# Side-chain swaps in a nanobody against cyclophilin

The target was cyclophilin from Oceanospirillum sediminis: MYHIQIALGDQIILAQLENNATSRDFIALLPLDIELSDYALTEKVTDLPVKLSTAGAPNGFDPGPGDITYYAPWGNLAIFYRDFSYSRGLINLGKITQGAEHLSFSGNKHARIEQIK

The starting nanobody, numbered sequentially along its chain, was: QVQLVESGGGVVQTGDSLMLSCTVSGHTFYSYKLGWFRQTPRKQREFVAAINGNGAIAIYGNSVKGRFTVSRDNAKNMVYLRMNSLKPEDTAVYFCAVIRLVFSFGGEPSDYDYWGQGTQVTVSS

A model of the two together, with the target as the first chain:
Amino acid sequence: MYHIQIALGDQIILAQLENNATSRDFIALLPLDIELSDYALTEKVTDLPVKLSTAGAPNGFDPGPGDITYYAPWGNLAIFYRDFSYSRGLINLGKITQGAEHLSFSGNKHARIEQIK
Amino acid sequence: QVQLVESGGGVVQTGDSLMLSCTVSGHTFYSYKLGWFRQTPRKQREFVAAINGNGAIAIYGNSVKGRFTVSRDNAKNMVYLRMNSLKPEDTAVYFCAVIRLVFSFGGEPSDYDYWGQGTQVTVSS
Repeated sequence: MYHIQIALGDQIILAQLENNATSRDFIALLPLDIELSDYALTEKVTDLPVKLSTAGAPNGFDPGPGDITYYAPWGNLAIFYRDFSYSRGLINLGKITQGAEHLSFSGNKHARIEQIK
Repeated sequence: QVQLVESGGGVVQTGDSLMLSCTVSGHTFYSYKLGWFRQTPRKQREFVAAINGNGAIAIYGNSVKGRFTVSRDNAKNMVYLRMNSLKPEDTAVYFCAVIRLVFSFGGEPSDYDYWGQGTQVTVSS
């Protein structure tokens, strides 16, 4: 398990990530300063600076609230705050453990993602 | 409301290079993916290239792979298509289009929400 923090100014989101090839590649990019924007009123998204490994990943994933995922075809992070349908190419990275309510903002927000111990 | 304006089209000779530009106005989000399509009379639009919001990932149609390069300058709200080693078969109206759907592969015209008016590229033999 890896532990991360997502800081939205003064608001803090904590999450645990799975120990898979995709998550390890994501952790290796941290810290990241990114712009989170809303997609489909179900998740917050941002493009990552590089493609991540998909080794050992299932063909898709059925996401729900609090899930942190990677959409492999376009290389973006997607953090869900509502249910969404099964999606091919979507890879589970992990789940929010605290602060999910901070994702209900309108518009874009700057976020800093860091590994914590 | 998103508006797209292509520019840089023209008449060139086989083997020449040309760079098309697409200016995107009426939005401010990095997350838009942008695609280039081309169309000849009486044919459906053919996928040319697409690029993700931050420019880190690009995909290309098989007929242009290795010859065309898509890039973007988000500070200027512009996306570019550099076309090298042009052939008469590349003659078409070129359109830029934007997509907001995250879970779309972006290779089909139906994946795209907003379209430009197009710019003509004519490659003489």

Nothing was measured in a lab: every structure and outcome here was a computational prediction.

## 1. Positions 56 and 102

The first mutant had glycine in place of Ala56, a CDR2 residue that grazed the target's Leu48 and Pro49, and phenylalanine in place of Val102. In CDR3, that valine lay against the target's Tyr39 and Val45, its backbone hydrogen-bonded to Tyr39.

The pair was predicted to hurt binding, so the starting design remained the reference, the best so far. No reliable pose emerged. The ring may have crowded its site, or glycine may have loosened CDR2.

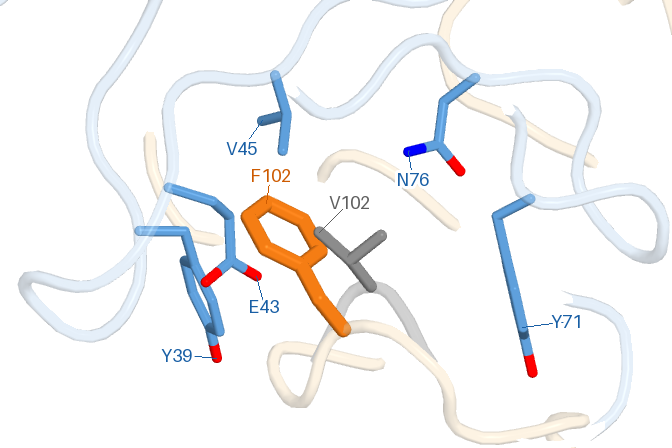
Phenylalanine (orange) in place of Val102 (gray), with the target's Tyr39, Glu43 and Val45 in blue. In every panel, a dashed line is a polar contact in that particular model; the text counts only contacts that most of the models share.

## 2. Positions 53 and 103

Lysine went in place of Gly53, whose backbone hydrogen-bonded to the target's Asp47, and methionine in place of Phe103. That CDR3 ring sat in a pocket lined by the target's Tyr39, Glu43, Tyr71, Ala78, Phe80, Phe84 and Leu90.

The reference was expected to remain the better binder. The mutant could not be placed with confidence. Flexible methionine might fill an aromatic pocket poorly, though the lysine could also have been responsible.

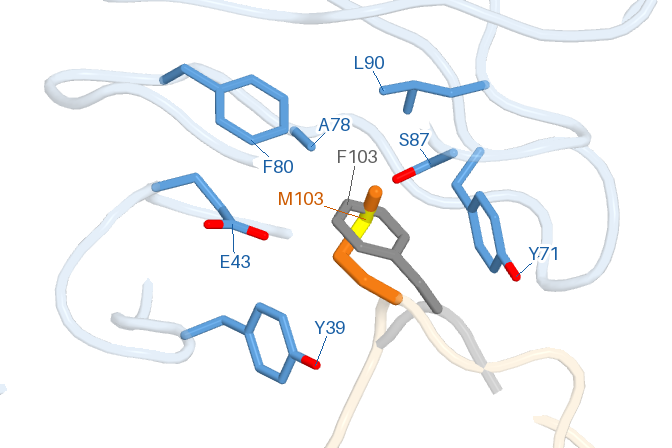
Methionine in place of Phe103, with the target's Tyr39, Tyr71 and Phe80.

## 3. Positions 30, 52 and 101

This mutant had serine in place of Tyr30, glutamine in place of Asn52 and tyrosine in place of Leu101. Tyr30, in CDR1, had no consistent contact, and Leu101 rested on the target's Tyr39. Asn52 lay against the target's Trp74 and hydrogen-bonded to its backbone.

Prediction placed the mutant below the reference, with no dependable pose. Glutamine's extra carbon could have displaced the hydrogen bond, but no swap was tested separately.

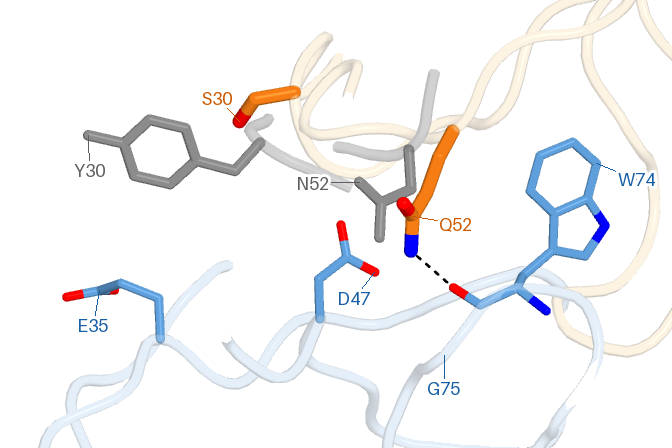
Glutamine in place of Asn52 and serine in place of Tyr30, with the target's Glu35, Asp47 and Trp74.

## 4. Positions 33, 100 and 102

Arginine went in place of Lys33, isoleucine in place of Arg100 and leucine in place of Val102. Lys33, in CDR1, leaned on the target's Trp74, Arg100 brushed its Tyr39, and Val102 met its Tyr39 and Val45.

Together they were predicted to help binding, and the mutant became the reference. Arg33 stayed on Trp74 and added a hydrogen bond to the target's Asn76, while Ile100 and Leu102 kept their predecessors' contacts. Arginine's flat, donor-rich tip plausibly suited an indole beside a polar residue, but the credit belonged to the trio.

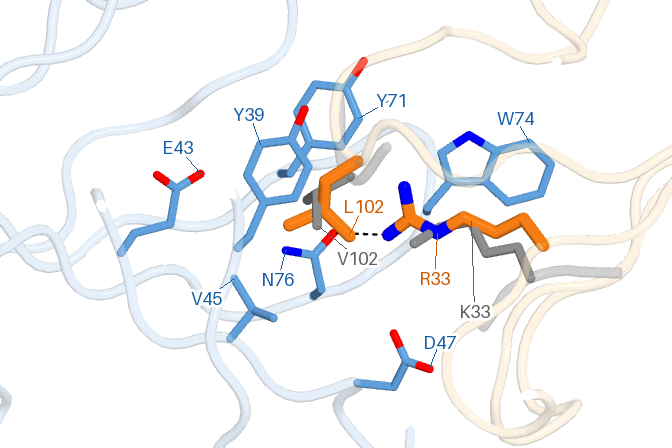
Leucine in place of Val102 and arginine in place of Lys33, with the target's Tyr39, Val45, Trp74 and Asn76.

## 5. Position 50

The only swap was leucine in place of Ala50, whose methyl group touched the target's Trp74 from the start of CDR2.

The reference was expected to be by far the better binder. The model found no convincing pose. Alanine probably left just enough room for the tryptophan, and leucine took that space away.

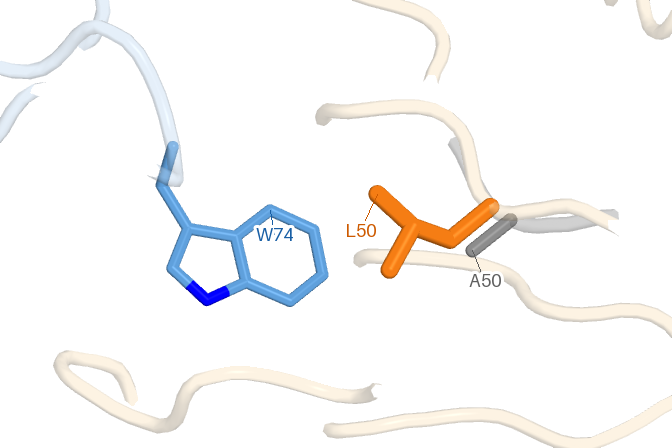
Leucine in place of Ala50, with the target's Trp74.

## 6. Positions 57, 101 and 105

This mutant carried aspartate in place of Ile57, methionine in place of Leu101 and isoleucine in place of Phe105. Ile57 lay against the target's Lys51 and Trp74, Leu101 now only skimmed its Tyr39, and Phe105 covered its Pro73 and Arg88.

The computed ranking put it far below the reference, and its pose was uncertain. Burying a charge beside Trp74 could have been costly even with Lys51 nearby, though the other swaps may have contributed.

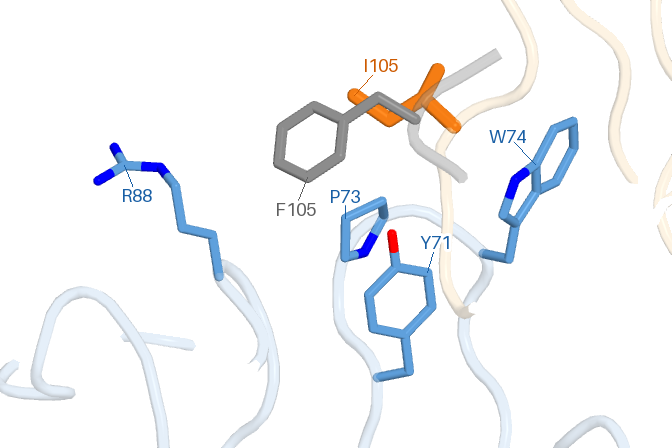
Isoleucine in place of Phe105, with the target's Pro73 and Arg88.

## 7. Positions 57 and 104

Leucine went in place of Ile57, beside the target's Lys51 and Trp74, and tryptophan in place of Ser104, whose backbone hydrogen-bonded to that same Trp74.

These swaps were predicted to hurt binding badly, leaving no trustworthy pose. A bulky indole may not have fitted where CDR3 ran so close to the target. Leucine's different branching could also have mattered.

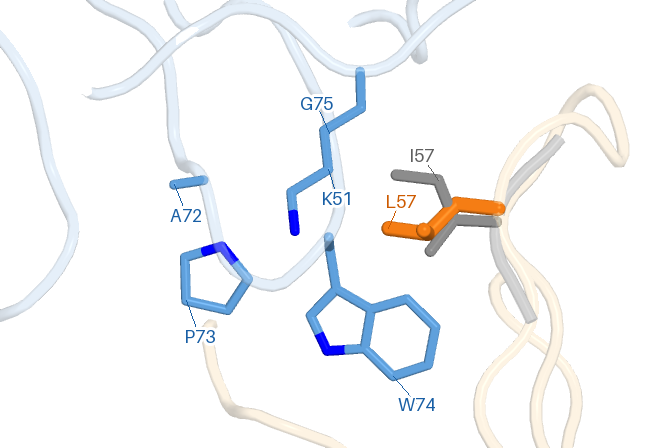
Leucine in place of Ile57, with the target's Lys51 and Trp74.

## 8. Position 99

Here leucine went in place of Ile99, a CDR3 residue resting on the target's Trp74.

With this swap, the reference was expected to be outperformed, and the mutant took over that role. Leu99 still met Trp74, and the binder's Leu102 gained contact with the target's Glu43. Moving the branch point one carbon outward may have let the loop settle better.

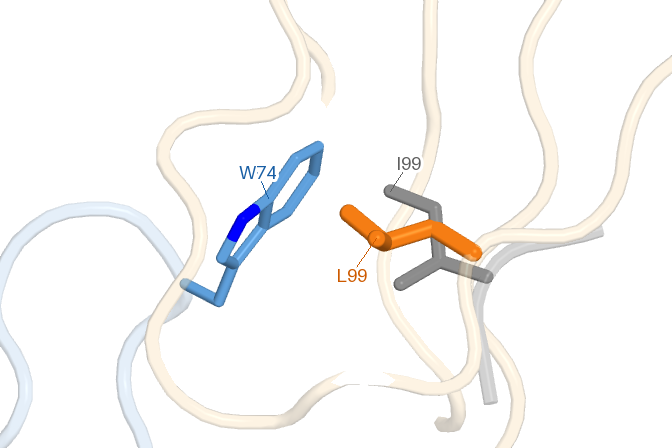
Leucine in place of Ile99, with the target's Trp74.

## 9. Positions 53, 102 and 105

The swaps were histidine in place of Gly53, tryptophan in place of Leu102 and glutamine in place of Phe105. The backbones of Gly53 and Leu102 hydrogen-bonded to the target's Asp47 and Tyr39, respectively. Leu102 also touched the target's Tyr39 and Glu43, and Phe105 its Pro73 and Arg88.

Prediction placed this mutant below the reference. His53 hydrogen-bonded to Asp47, Trp102 spread across the target's Tyr39, Val45, Thr46, Asp47 and Asn76, and Gln105 hydrogen-bonded to its Tyr71 and Arg88 backbone. However, binder positions 53, 54 and 102 lost their backbone hydrogen bonds, which the new contacts perhaps could not repay.

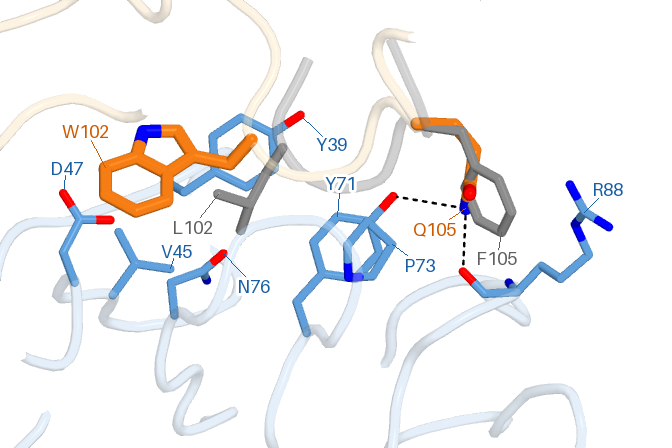
Tryptophan in place of Leu102 and glutamine in place of Phe105, with the target's Tyr39, Asp47, Tyr71 and Arg88.

## 10. Position 30

Phenylalanine went in place of Tyr30, which had no stable partner on the target.

The swap was predicted to neither help nor hurt binding, and was not kept. Phe30 just reached the target's Asp38, suggesting that the hydroxyl mattered little in this reference.

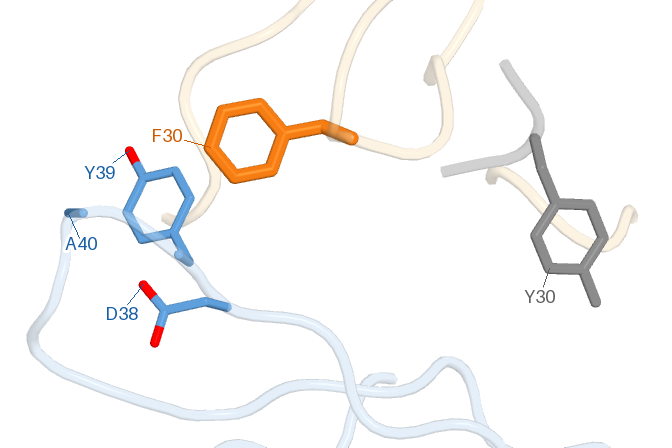
Phenylalanine in place of Tyr30, with the old binder overlaid on the new pose beside the target's Asp38 and Tyr39.

## 11. Positions 57, 101 and 102

This mutant had threonine in place of Ile57, arginine in place of Leu101 and valine in place of Leu102. Ile57 touched the target's Lys51 and Trp74, Leu101 grazed its Tyr39, and Leu102 met its Tyr39 and Glu43.

The reference was expected to be roughly matched, so it stayed. Thr57 kept both contacts and hydrogen-bonded to the Trp74 backbone, while Arg101 remained peripheral. Val102 touched the target's Tyr39 and Val45 but lacked the backbone hydrogen bond. Gains and losses may have cancelled.

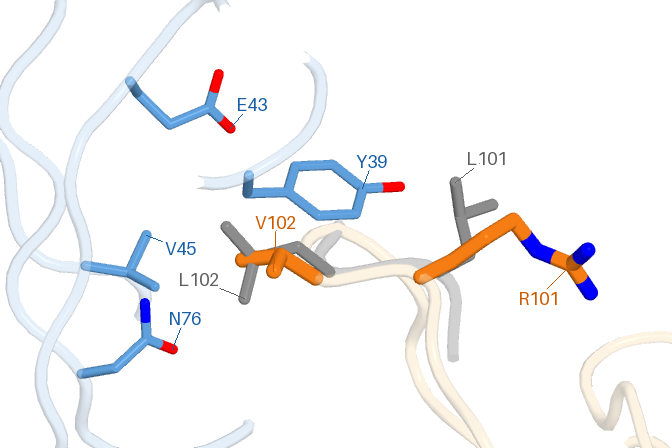
Valine in place of Leu102 and arginine in place of Leu101, with the target's Tyr39, Glu43 and Val45.

## 12. Position 105

The single swap was leucine in place of Phe105, which lay over the target's Pro73 and Arg88.

Its computed standing was about level with the reference, and it was set aside. Leu105 held on to Pro73 but not Arg88, so nonpolar cover for the proline seemed sufficient.

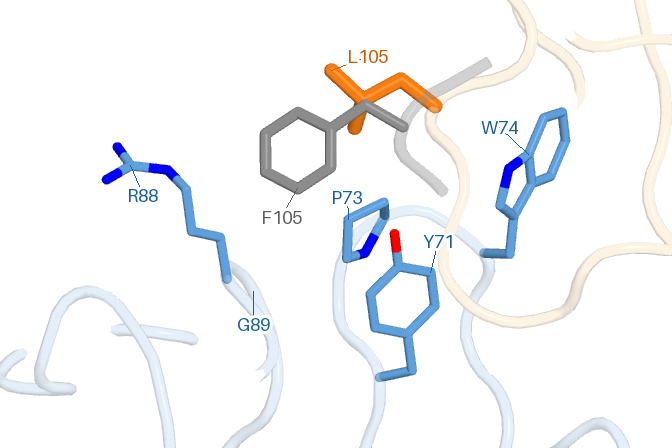
Leucine in place of Phe105, with the target's Pro73 and Arg88.

## 13. Positions 33 and 56

Valine went in place of Arg33, which touched the target's Trp74 and hydrogen-bonded to its Asn76. Threonine went in place of Ala56, at the fringe of the target's Leu48 and Pro49.

The pair was predicted to leave binding about unchanged, and was not carried forward. Val33 met Trp74 without the hydrogen bond, and Thr56 stayed marginal. The binder's Tyr30 gained the target's Ser37, while Leu99 lost Trp74 and Leu102 lost the target's Glu43. The bond to Asn76 therefore looked dispensable.

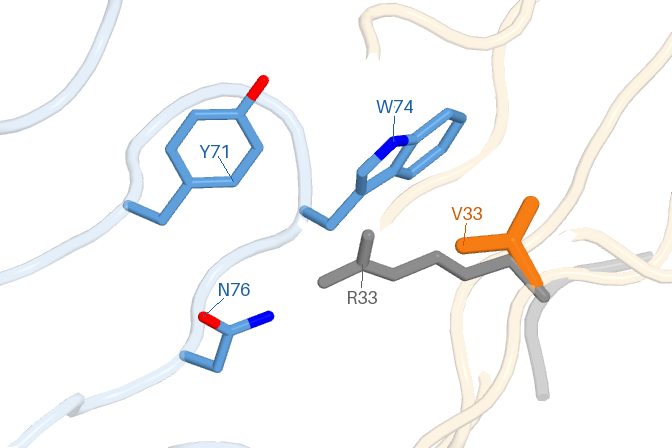
Valine in place of Arg33, with the target's Trp74 and Asn76.

## 14. Positions 105 and 112

Tyrosine went in place of Phe105, on the target's Pro73 and Arg88, and asparagine in place of Tyr112, a CDR3 residue that brushed its Trp74.

The reference was expected to bind far better. No credible pose was obtained, and the old contacts did not explain so large a drop. The added hydroxyl may have fitted poorly, or Tyr112 may have braced the loop.

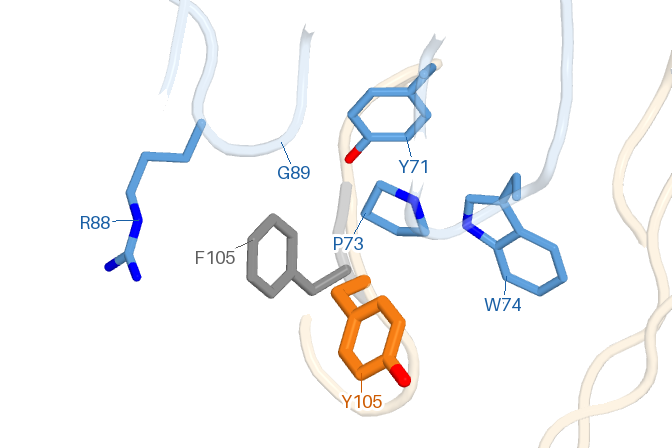
Tyrosine in place of Phe105, with the target's Tyr71, Pro73 and Arg88.

## 15. Positions 57 and 103

This mutant had valine in place of Ile57, next to the target's Lys51 and Trp74, and tyrosine in place of Phe103. That ring now sat among the target's Glu43, Tyr71, Phe80, Phe84, Ser87 and Leu90.

Prediction placed it above the reference, which it replaced. Val57 kept both contacts. Tyr103 touched the target's Tyr39, Glu43, Tyr71, Phe84 and Ser87 and hydrogen-bonded to Glu43, which the binder's Leu102 no longer reached. A hydroxyl plausibly suited the pocket's acidic residue, although valine may have shared in the gain.

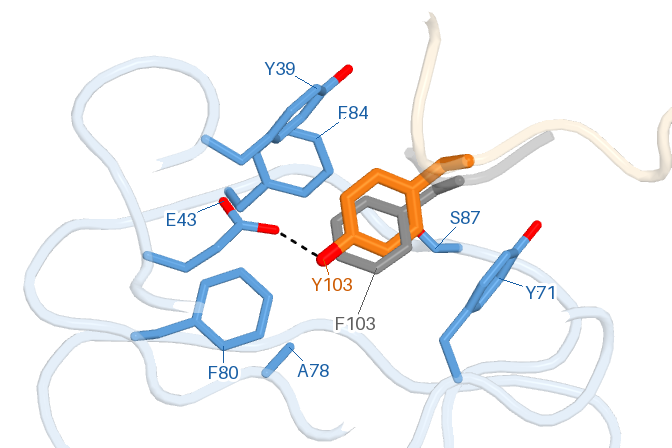
Tyrosine in place of Phe103, with the target's Tyr39, Glu43, Tyr71 and Phe84.

## 16. Position 103

Glutamate went in place of Tyr103, which occupied the aromatic pocket and hydrogen-bonded to the target's Glu43.

This swap was predicted to hurt binding severely and was dropped. No clear pose remained, probably because it removed the ring and brought a negative charge near Glu43.

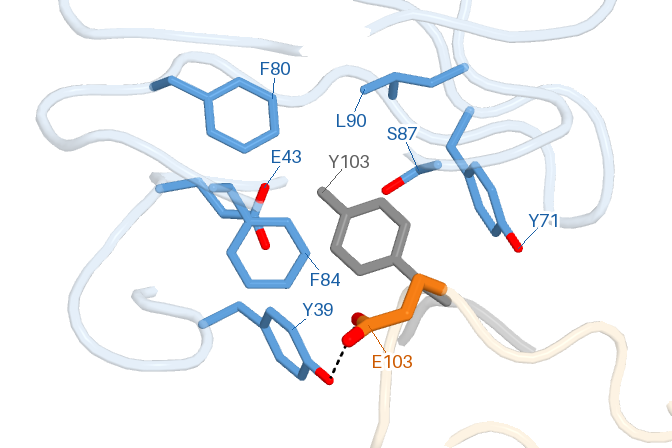
Glutamate in place of Tyr103, with the target's Tyr39, Glu43, Tyr71 and Phe84.

## What the predictions favored

The best design was mutant 15, carrying Arg33, Val57, Leu99, Ile100, Leu102 and Tyr103: QVQLVESGGGVVQTGDSLMLSCTVSGHTFYSYRLGWFRQTPRKQREFVAAINGNGAVAIYGNSVKGRFTVSRDNAKNMVYLRMNSLKPEDTAVYFCAVLILLYSFGGEPSDYDYWGQGTQVTVSS

It was predicted to bind far better than the starting nanobody, with moderate confidence in the modelled interface.

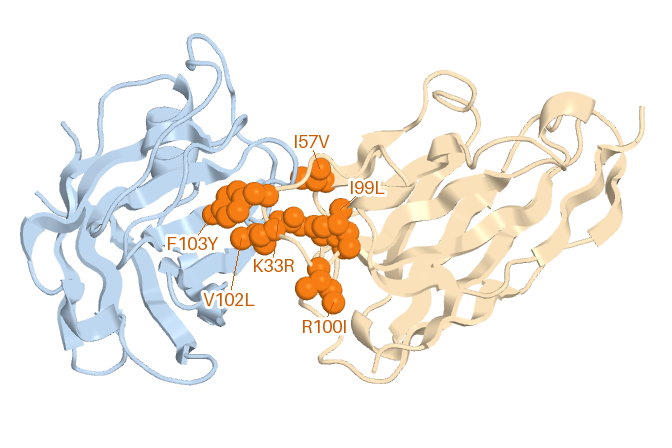
The final complex, with the target pale blue, the binder pale orange and the changed side chains as orange spheres.

The predictions favored a snug surround for the target's Trp74. On the binder, that meant small alanine at 50, leucine over isoleucine at 99, and arginine or valine at 33. Every tolerated residue at 57 was beta-branched.

The target's pocket around Tyr39, Glu43 and Tyr71 favored an aromatic ring at binder position 103, with tyrosine able to hydrogen-bond to Glu43. Leucine or valine suited position 102, and phenylalanine or leucine at 105 covered the target's Pro73. The best design also kept the hydrogen bonds from Gly53 and Asn54 to the target's Asp47, and from Asn52 and Ser104 to its Trp74.

The clearest things to avoid were bulk at binder position 50 and negative charge at 103. Larger residues at 52, 53 and 104, and aromatic rings at 102, also looked unfavorable, though they were tried only alongside other swaps.